# Remodelling a nanobody paratope on ribosomal protein L29

An isoleucine in a loop, with charged helices on either side, gives this target site its character: it is a greasy foothold among lysines, arginines and acids. The target is the 50S ribosomal protein L29 from an Acidobacteriota bacterium, part of the large ribosomal subunit. The binder is a nanobody.

Target sequence: MAFMGGSAYAMANSLTDGYILPSPVNLKRLTTEELRELQFEVEKLLRDLRGIIPDQADSLALQKRNQRLMRLQQALSVIASFASLRARGRA

Starting nanobody: QVQLQESGGGLVQAGGSLRLSCAASGSVSGNSTMTWYRQAPGKQREWVATMFPGGGTLYASSVEGRFTLSRDNAKNTVYLQMNSLKPEDTAVYYCNLLEGGVQYWGQGTQVTVSS

Here is the predicted structure of the unmutated complex.
């Protein structure tokens, strides 16, 4: 099992919380299929998080939500770039 | 289809505790985001707390430190442990499951905190 945390969704959650950073080192250990699974879970978390609407007056909860959104967006970008490089034989 | 059943509501004195359960039946445990909302009479529905797949959590500031989410994946159940309850926590608590952009709602469970 190459996923950090034991599953694609566990790894995606760790990326969301900032426990691990999206990087070629962390992604290199995943097979092409595992990378697709991770991308799917990150996309799902991003969609779900966008659907959570804290009270507009709750600035701390909004800040925490926005930080997770930013981490997921970054993770998705890195995963997509890494998958593209691998498909062209450069990763 | 997913069906949600809340339980654990009731009447409790201020300072007391309750544990709410949200049991999901049908497809998928562990891949769903589960959220608690609450609604007091005459007020808009208020987000309370969310548990993401893999166990990450986010809480409204009004409940952080007093409420704790946990999950039993074998039972497809998320729990909301509510401690140090206040009269302003009185509401119907609804559980919500997000699966692939689709929301499923429970029927709600009443929580009443008396002073």
């Amino acid at each position: 099992m190459a996923f950090m945390g034991g599953s694609a969704y566990a790894m995606a959650n760790s990326l969301t919380d900032g426990y691990i950073l999206p990087s070629p080192v962390n992604l290199k250990r995943l097979t092409t299929e595992e990378l697709r699974e991770l991308q799917f879970e990150v996309e799902k978390l991003l969609r779900d998080l966008r659907g959570i609407i804290p009270d507009q007056a709750d600035s701390l909860a909004l800040q925490k939500r926005n930080q997770r959104l930013m981490r997921l967006q970054q993770a998705l970008s890195v995963i997509a770039s890494f998958a593209s490089l691998r498909a062209r034989g450069r990763a | 289809q997913v069906q949600l059943q809340e339980s654990g509501g009731g009447l409790v004195q201020a300072g007391g505790s309750l544990r709410l359960s949200c049991a999901a039946s049908g497809s998928v445990s562990g891949n769903s985001t589960m959220t608690w909302y609450r609604q007091a009479p005459g007020k808009q529905r208020e987000w309370v707390a969310t548990m993401f797949p893999g166990g990450g959590t986010l809480y409204a500031s009004s409940v952080e430190g007093r409420f704790t989410l946990s999950r039993d994946n074998a039972k497809n159940t998320v729990y909301l442990q509510m401690n140090s309850l206040k009269p302003e926590d009185t509401a119907v608590y609804y559980c919500n499951l997000l699966e692939g952009g689709v929301q499923y709602w429970g029927q709600g469970t009443q929580v009443t905190v008396s002073s």

That isoleucine is Ile52 of the target. In the starting model, the nanobody's Trp47, Thr50 and Phe52 all pack against it, and Phe52 also reaches target Leu45 and Leu49. Polar contacts surround this core: binder Thr33 hydrogen-bonds to target Asp48, Ser61 to Asp58, and Glu64 forms a salt bridge with Lys64. Everything here is computational: structures and rankings alike come from prediction, and nothing has been measured at the bench.

Each mutant below is compared with the working design, the best one so far, which is at first the starting nanobody.

## N31H

Asn31 sits in CDR1, where its backbone hydrogen-bonds to target Lys44. The change to histidine leaves the ranking about level, so the working design stays as it is. His31 keeps the backbone bond and adds packing and a hydrogen bond to target Tyr9. The extra contacts bring no clear predicted gain, and the model doesn't show why.

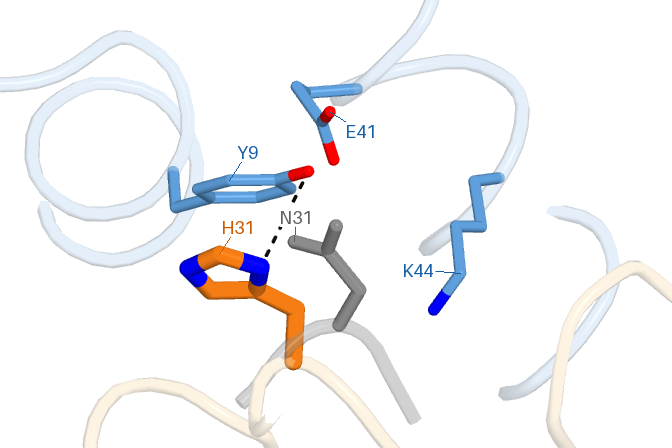
N31H in close-up, with the old side chain gray, the new one orange and target residues Tyr9, Glu41 and Lys44 blue. Only one of the repeated predictions is pictured each time, with dashes for its possible hydrogen bonds; the description keeps to bonds found in a majority of the models.

## N31E and G100D

The same Asn31 becomes glutamate, while Gly100 in CDR3, which has no steady contact with the target, becomes aspartate. Again the ranking hardly moves, and the working design is kept. Glu31 packs on Tyr9 and retains the backbone bond to Lys44; Asp100 still touches nothing steadily. The shared backbone bond may be why position 31 tolerates such different side chains.

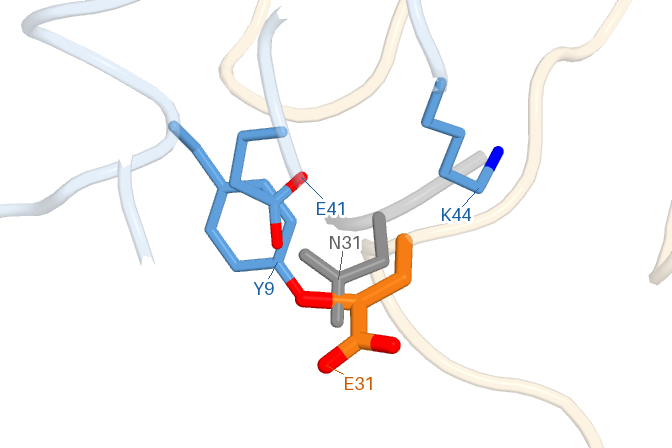
N31E in close-up, with target residues Tyr9, Glu41 and Lys44.

## S32Q and T35F

Both changes fall in CDR1. Ser32 only grazes target Lys44, and Thr35 only grazes Ile52. The double mutant ranks lower than the working design, which stands. The model offers no reliable placement for either new side chain. Both are much larger than the ones they replace, so crowding is a plausible cause, but the pair can't be separated.

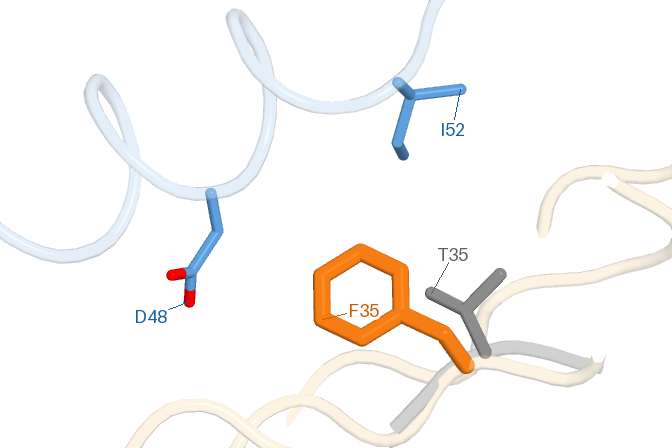
T35F in close-up, with target residues Asp48 and Ile52.

## F52Y

Phe52, in CDR2, packs on target Leu45, Leu49 and Ile52. Tyrosine keeps the ring and adds a hydroxyl. This mutant underperforms the working design in silico and is set aside. No trustworthy contacts can be read for Tyr52. The likely reason is polarity: the added hydroxyl suits a nonpolar cluster poorly.

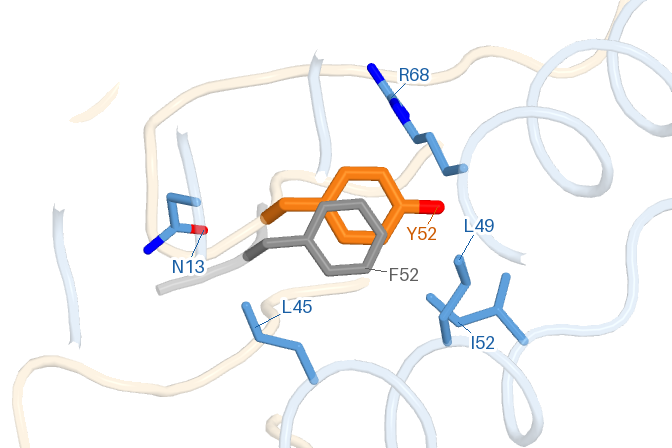
F52Y in close-up, with target residues Asn13, Leu45, Leu49, Ile52 and Arg68.

## N31H and G56T

N31H returns, now joined by a change at Gly56 in CDR2, which merely skims target Asp17. The pair outperforms the working design in silico and replaces it. Thr56 hydrogen-bonds to Asn13 through both backbone and side chain, bonds to Asp17, and packs on Asp17 and Arg68. His31 packs on Tyr9 and keeps its backbone bond to Lys44. Since N31H alone leaves the ranking level, G56T probably supplies most of the gain, plausibly by offering a small polar group to polar neighbours.

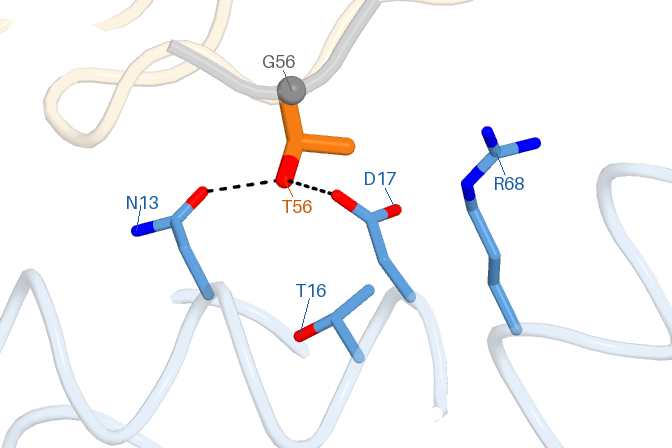
G56T in close-up, with target residues Asn13, Thr16, Asp17 and Arg68.

## G54T

Gly54, also in CDR2, lies close to target Tyr9 and Asn13 but makes only slight contact. Replacing it with threonine is predicted to destabilize the complex badly, and the working design is unchanged. The new side chain has no dependable position. One inference is that the loop, as it stands here, lacks room for a side chain at 54.

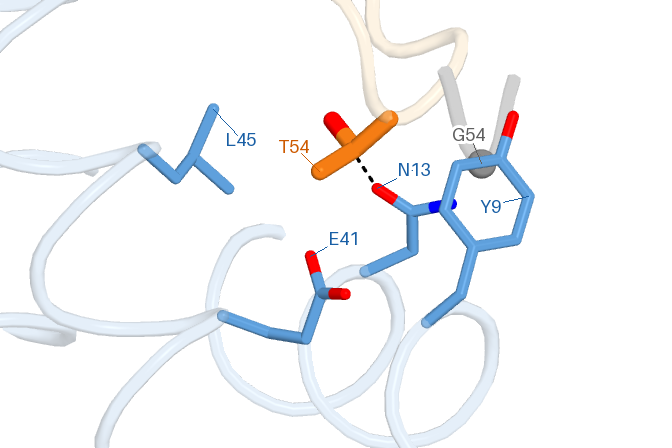
G54T in close-up, with target residues Tyr9, Asn13, Glu41 and Leu45.

## T56R and L98K

Thr56 holds the contacts to Asn13, Asp17 and Arg68 described above, and Leu98 in CDR3 packs on target Asp48. Here both become long and positively charged. The mutant ranks far lower, and the working design remains. Neither new side chain is placed with confidence. Arg56 would sit near target Arg68, so repulsion between like charges may contribute. A lysine near Asp48 might be expected to help, and the model doesn't say which change does the harm.

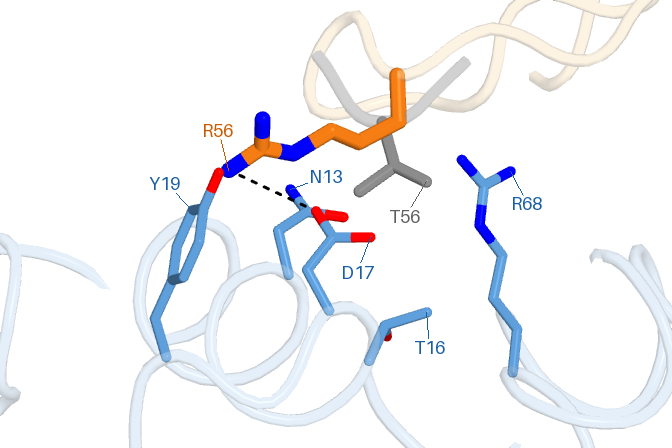
T56R in close-up, with target residues Asn13, Thr16, Asp17, Tyr19 and Arg68.

## T33I and Y59L

Thr33, in CDR1, hydrogen-bonds to target Asp48; Tyr59, in CDR2, has only a glancing contact with Ala61. Both become aliphatic. The result falls far below the working design, which is retained. The interface can't be read reliably, but isoleucine cannot make Thr33's side-chain hydrogen bond to Asp48, a likely part of the loss. Y59L may contribute too.

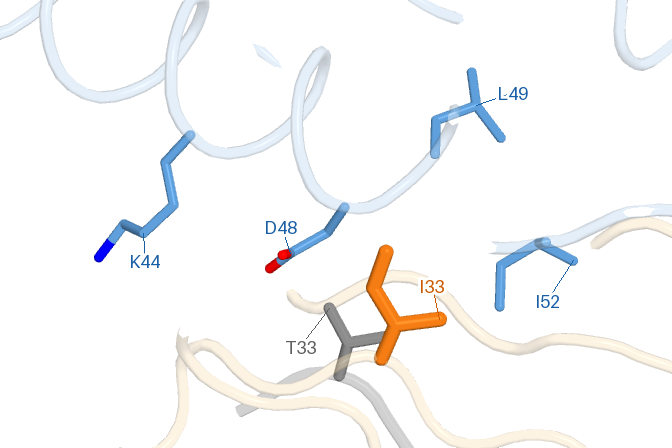
T33I in close-up, with target residues Lys44, Asp48, Leu49 and Ile52.

## T33N and T56Y

Thr33 changes again, this time to asparagine, together with Thr56 to tyrosine. Their old contacts are those to Asp48 and to the Asn13, Asp17 and Arg68 group. The working design outranks this mutant by a wide margin and carries on. No firm contacts emerge for either residue. Asparagine could still hydrogen-bond, so lost polarity is not an obvious explanation; the bulk of Tyr56 is a possible one.

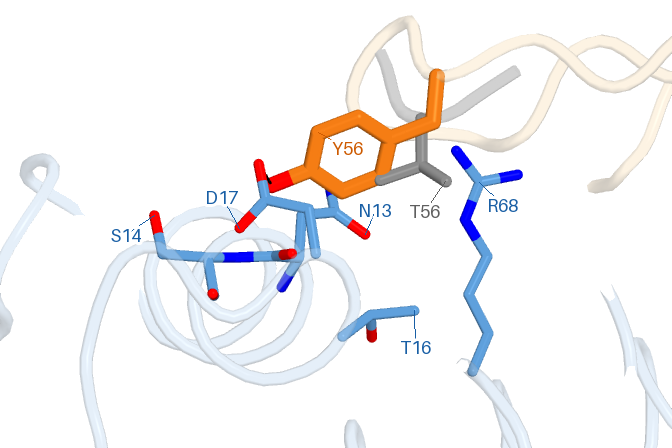
T56Y in close-up, with target residues Asn13, Ser14, Thr16, Asp17 and Arg68.

## G54V and L58Y

Gly54 still only skims Tyr9 and Asn13, while Leu58 in CDR2 packs on target Lys64 and Arg65. Valine and tyrosine take their places. The complex is predicted to be strongly destabilized, and the working design holds. Neither side chain settles into a believable pose. Both changes add bulk, which may be the problem, though their effects are not separated.

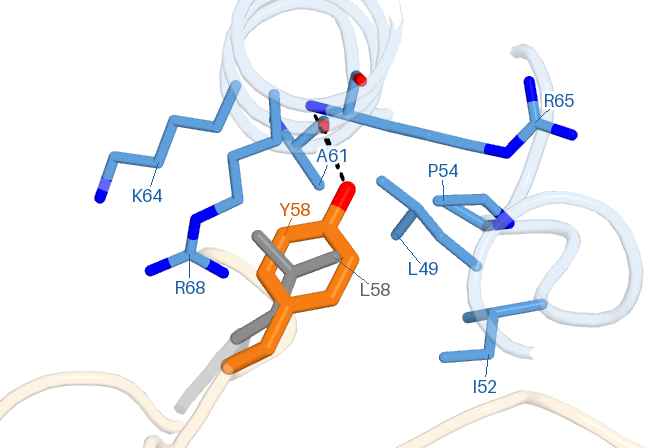
L58Y in close-up, with target residues Leu49, Ile52, Pro54, Ala61, Lys64, Arg65 and Arg68.

## F52N

Phe52 now packs on Leu45, Asp48 and Leu49. Asparagine replaces its aromatic ring with a small polar group. The mutant ranks far lower, leaving the working design in place. Asn52 has no well-defined contacts. The inference is direct: this position faces leucines, and asparagine gives up the large nonpolar surface that covers them.

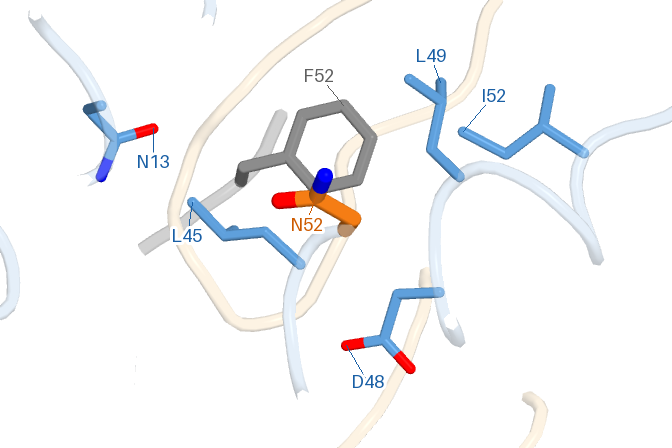
F52N in close-up, with target residues Asn13, Leu45, Asp48, Leu49 and Ile52.

## T50N and P53D

Two more CDR2 residues change. Thr50 packs on target Ile52, and Pro53 lies loosely against Tyr9, Lys44 and Leu45. With asparagine and aspartate there, the mutant falls a long way behind the working design, which continues. The predicted contacts are too uncertain to interpret. More polarity beside Ile52 may hurt, but the aspartate could equally be responsible.

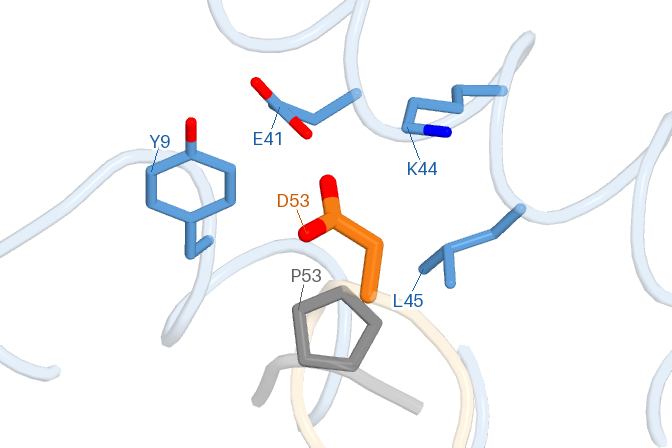
P53D in close-up, with target residues Tyr9, Glu41, Lys44 and Leu45.

## T50V and L98Y

Thr50 becomes valine, and Leu98, which packs on target Asp48, becomes tyrosine. The ranking is essentially even, so the working design is not replaced. Val50 still packs on Ile52 and Tyr98 still packs on Asp48. Preserved contacts fit the flat result, although two small opposing effects could also cancel.

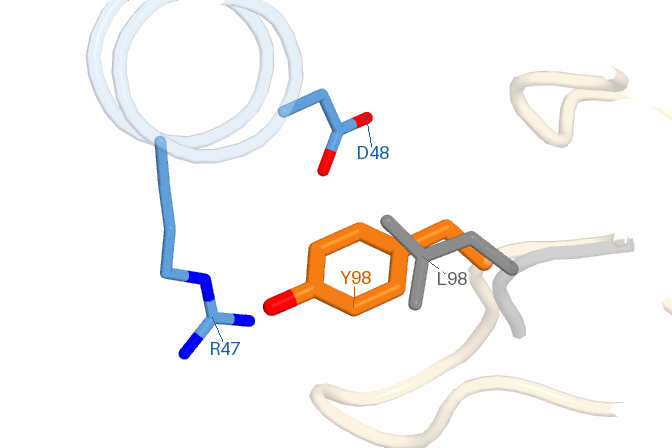
L98Y in close-up, with target residues Arg47 and Asp48.

## L58G

Leu58 packs on Lys64 and Arg65, and glycine removes its side chain entirely. The mutant ranks higher and becomes the working design. Gly58 just touches Arg68, and Pro53 now packs on Tyr9. Some contacts vanish: Phe52 no longer packs on Asp48, and Thr56 loses its backbone bond to Asn13 and its packing on Asp17. A nonpolar leucine against two charged residues may simply have been a poor match.

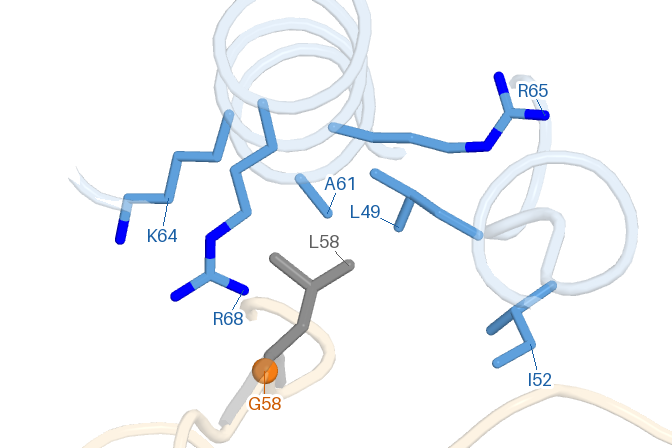
L58G in close-up, with target residues Leu49, Ile52, Ala61, Lys64, Arg65 and Arg68.

## P53S and G54T

Pro53 packs on Tyr9, and Gly54 now has a backbone hydrogen bond to Asn13. They become serine and threonine. This mutant is predicted to stabilize the complex further, and it becomes the working design. Thr54 packs on Tyr9 and Leu45 and adds a side-chain hydrogen bond to Asn13 while keeping the backbone one. Ser53 makes only light contact. Phe52 regains Asp48, and Thr56 bonds to Arg68. G54T did badly in an earlier background, so its value appears to depend on its neighbours; whether L58G, P53S or both make the difference is unresolved.

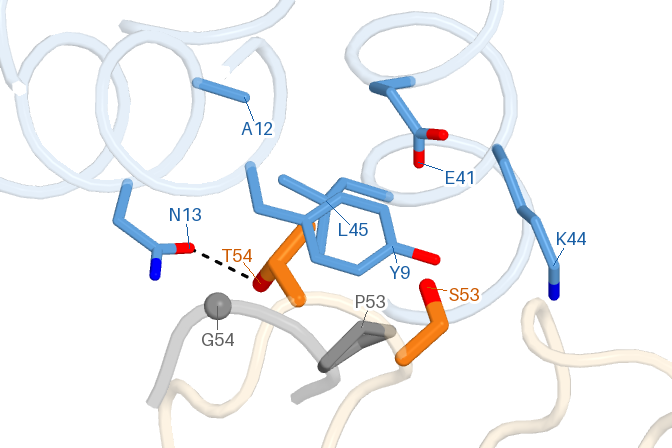
G54T and P53S in close-up, with target residues Tyr9, Ala12, Asn13, Glu41, Lys44 and Leu45.

## T33H and F52N

Thr33 bonds to and packs on Asp48, and Phe52 covers Leu45, Asp48, Leu49 and Ile52. Histidine and asparagine replace them. The mutant drops far below the working design, which is kept. Its interface is not confidently modelled. F52N alone is also strongly unfavourable, so losing the aromatic ring probably accounts for much of this; the part played by His33 is unknown.

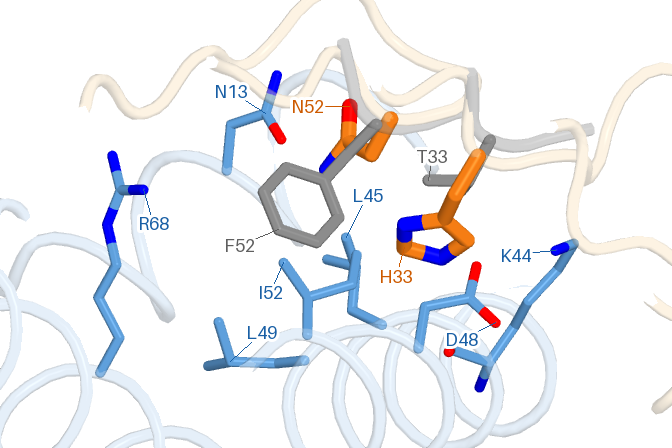
F52N and T33H, with the mutant laid onto the earlier design's pose, and target residues Asn13, Lys44, Leu45, Asp48, Leu49, Ile52 and Arg68.

## T54A and G58S

Thr54 holds Tyr9, Leu45 and Asn13, while Gly58 lightly touches Arg68. Alanine and serine take over. The mutant ranks far lower, and the working design survives. Ala54 keeps only faint contacts with its old partners. Ser58 gains a hydrogen bond to Arg68, while Thr56 trades its own bond there for one to Asn13. Losing Thr54's hydrogen bonds is a reasonable explanation, with G58S a possible accomplice.

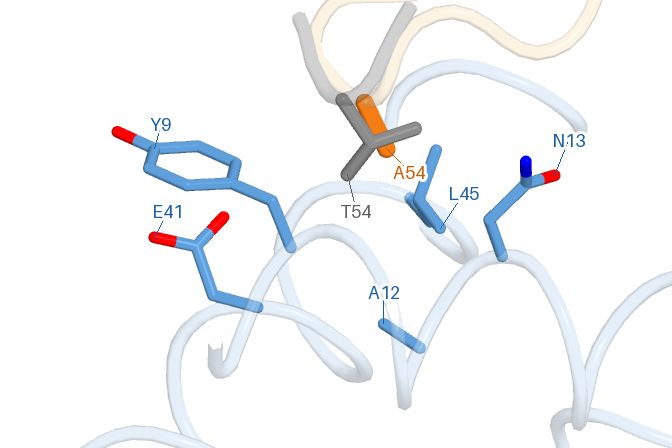
T54A in close-up, with target residues Tyr9, Ala12, Asn13, Glu41 and Leu45.

## T54I

Thr54 changes alone, to isoleucine, with the same contacts at stake. The mutant underperforms the working design, which stays. Ile54 packs more widely, on Tyr9, Ala12, Asn13, Glu41 and Leu45, and keeps the backbone bond to Asn13. It loses the side-chain bond, and Thr56 again swaps Arg68 for Asn13. Extra nonpolar packing seemingly doesn't repay the lost polar contact.

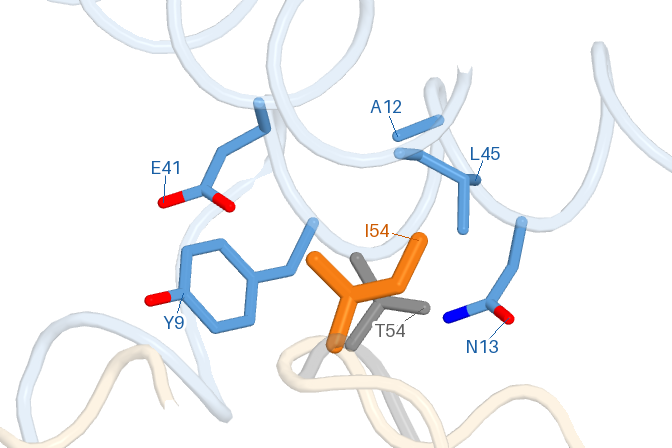
T54I in close-up, with target residues Tyr9, Ala12, Asn13, Glu41 and Leu45.

## T56S

Thr56 packs on Asn13 and hydrogen-bonds to Arg68. Serine keeps the hydroxyl but drops a methyl. The ranking is about equal, so the working design is not displaced. Ser56 retains the bond to Arg68 and loses the packing on Asn13, which suggests that the hydroxyl matters more here than the methyl.

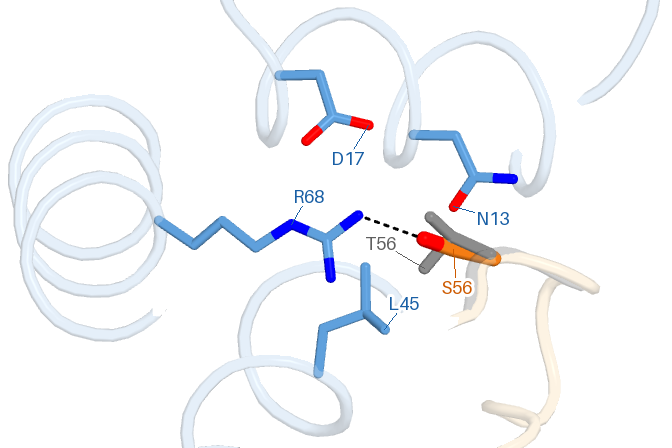
T56S in close-up, with target residues Asn13, Asp17, Leu45 and Arg68.

## The resulting design

The best design overall is the P53S and G54T mutant, which also carries N31H, G56T and L58G. It ranks far higher than the starting nanobody, with a confidently predicted interface.

Final nanobody: QVQLQESGGGLVQAGGSLRLSCAASGSVSGHSTMTWYRQAPGKQREWVATMFSTGTTGYASSVEGRFTLSRDNAKNTVYLQMNSLKPEDTAVYYCNLLEGGVQYWGQGTQVTVSS

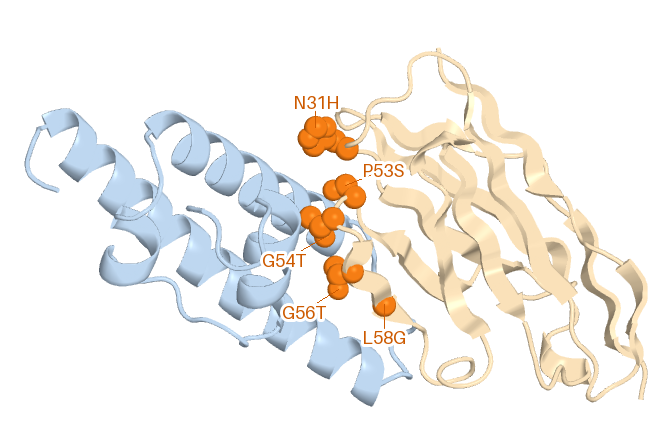
The whole final complex, with the target pale blue, the binder pale orange and the side chains that differ from the start shown as orange spheres.

## What this target wants from a binder

The predictions favor a nonpolar aromatic centre with small polar groups around it. Phenylalanine at 52 is the clearest requirement: it covers target Leu45, Leu49 and Ile52, tyrosine there ranks lower, and asparagine far lower. Beside it, position 50 appears to accept threonine or valine against Ile52.

Near Asn13 and Arg68, position 56 favors a small hydroxyl side chain, threonine or serine; arginine and tyrosine appear only in poorly ranked pairs. Position 54 favors threonine, which can both pack on Tyr9 and Leu45 and bond to Asn13, but only once the surrounding loop suits it. Glycine is the best option seen at 58, though tyrosine and serine were never tested there alone.

Position 31 is permissive, provided its backbone still meets Lys44. Threonine at 33 is worth keeping for Asp48, with some doubt, because each replacement came with a second change. Trp47, Ser61 and Glu64 hold their modelled contacts from start to finish but were never varied, so their importance is only presumed. What the predictions advise against is polarity at 52 and, more tentatively, bulk or positive charge at 56.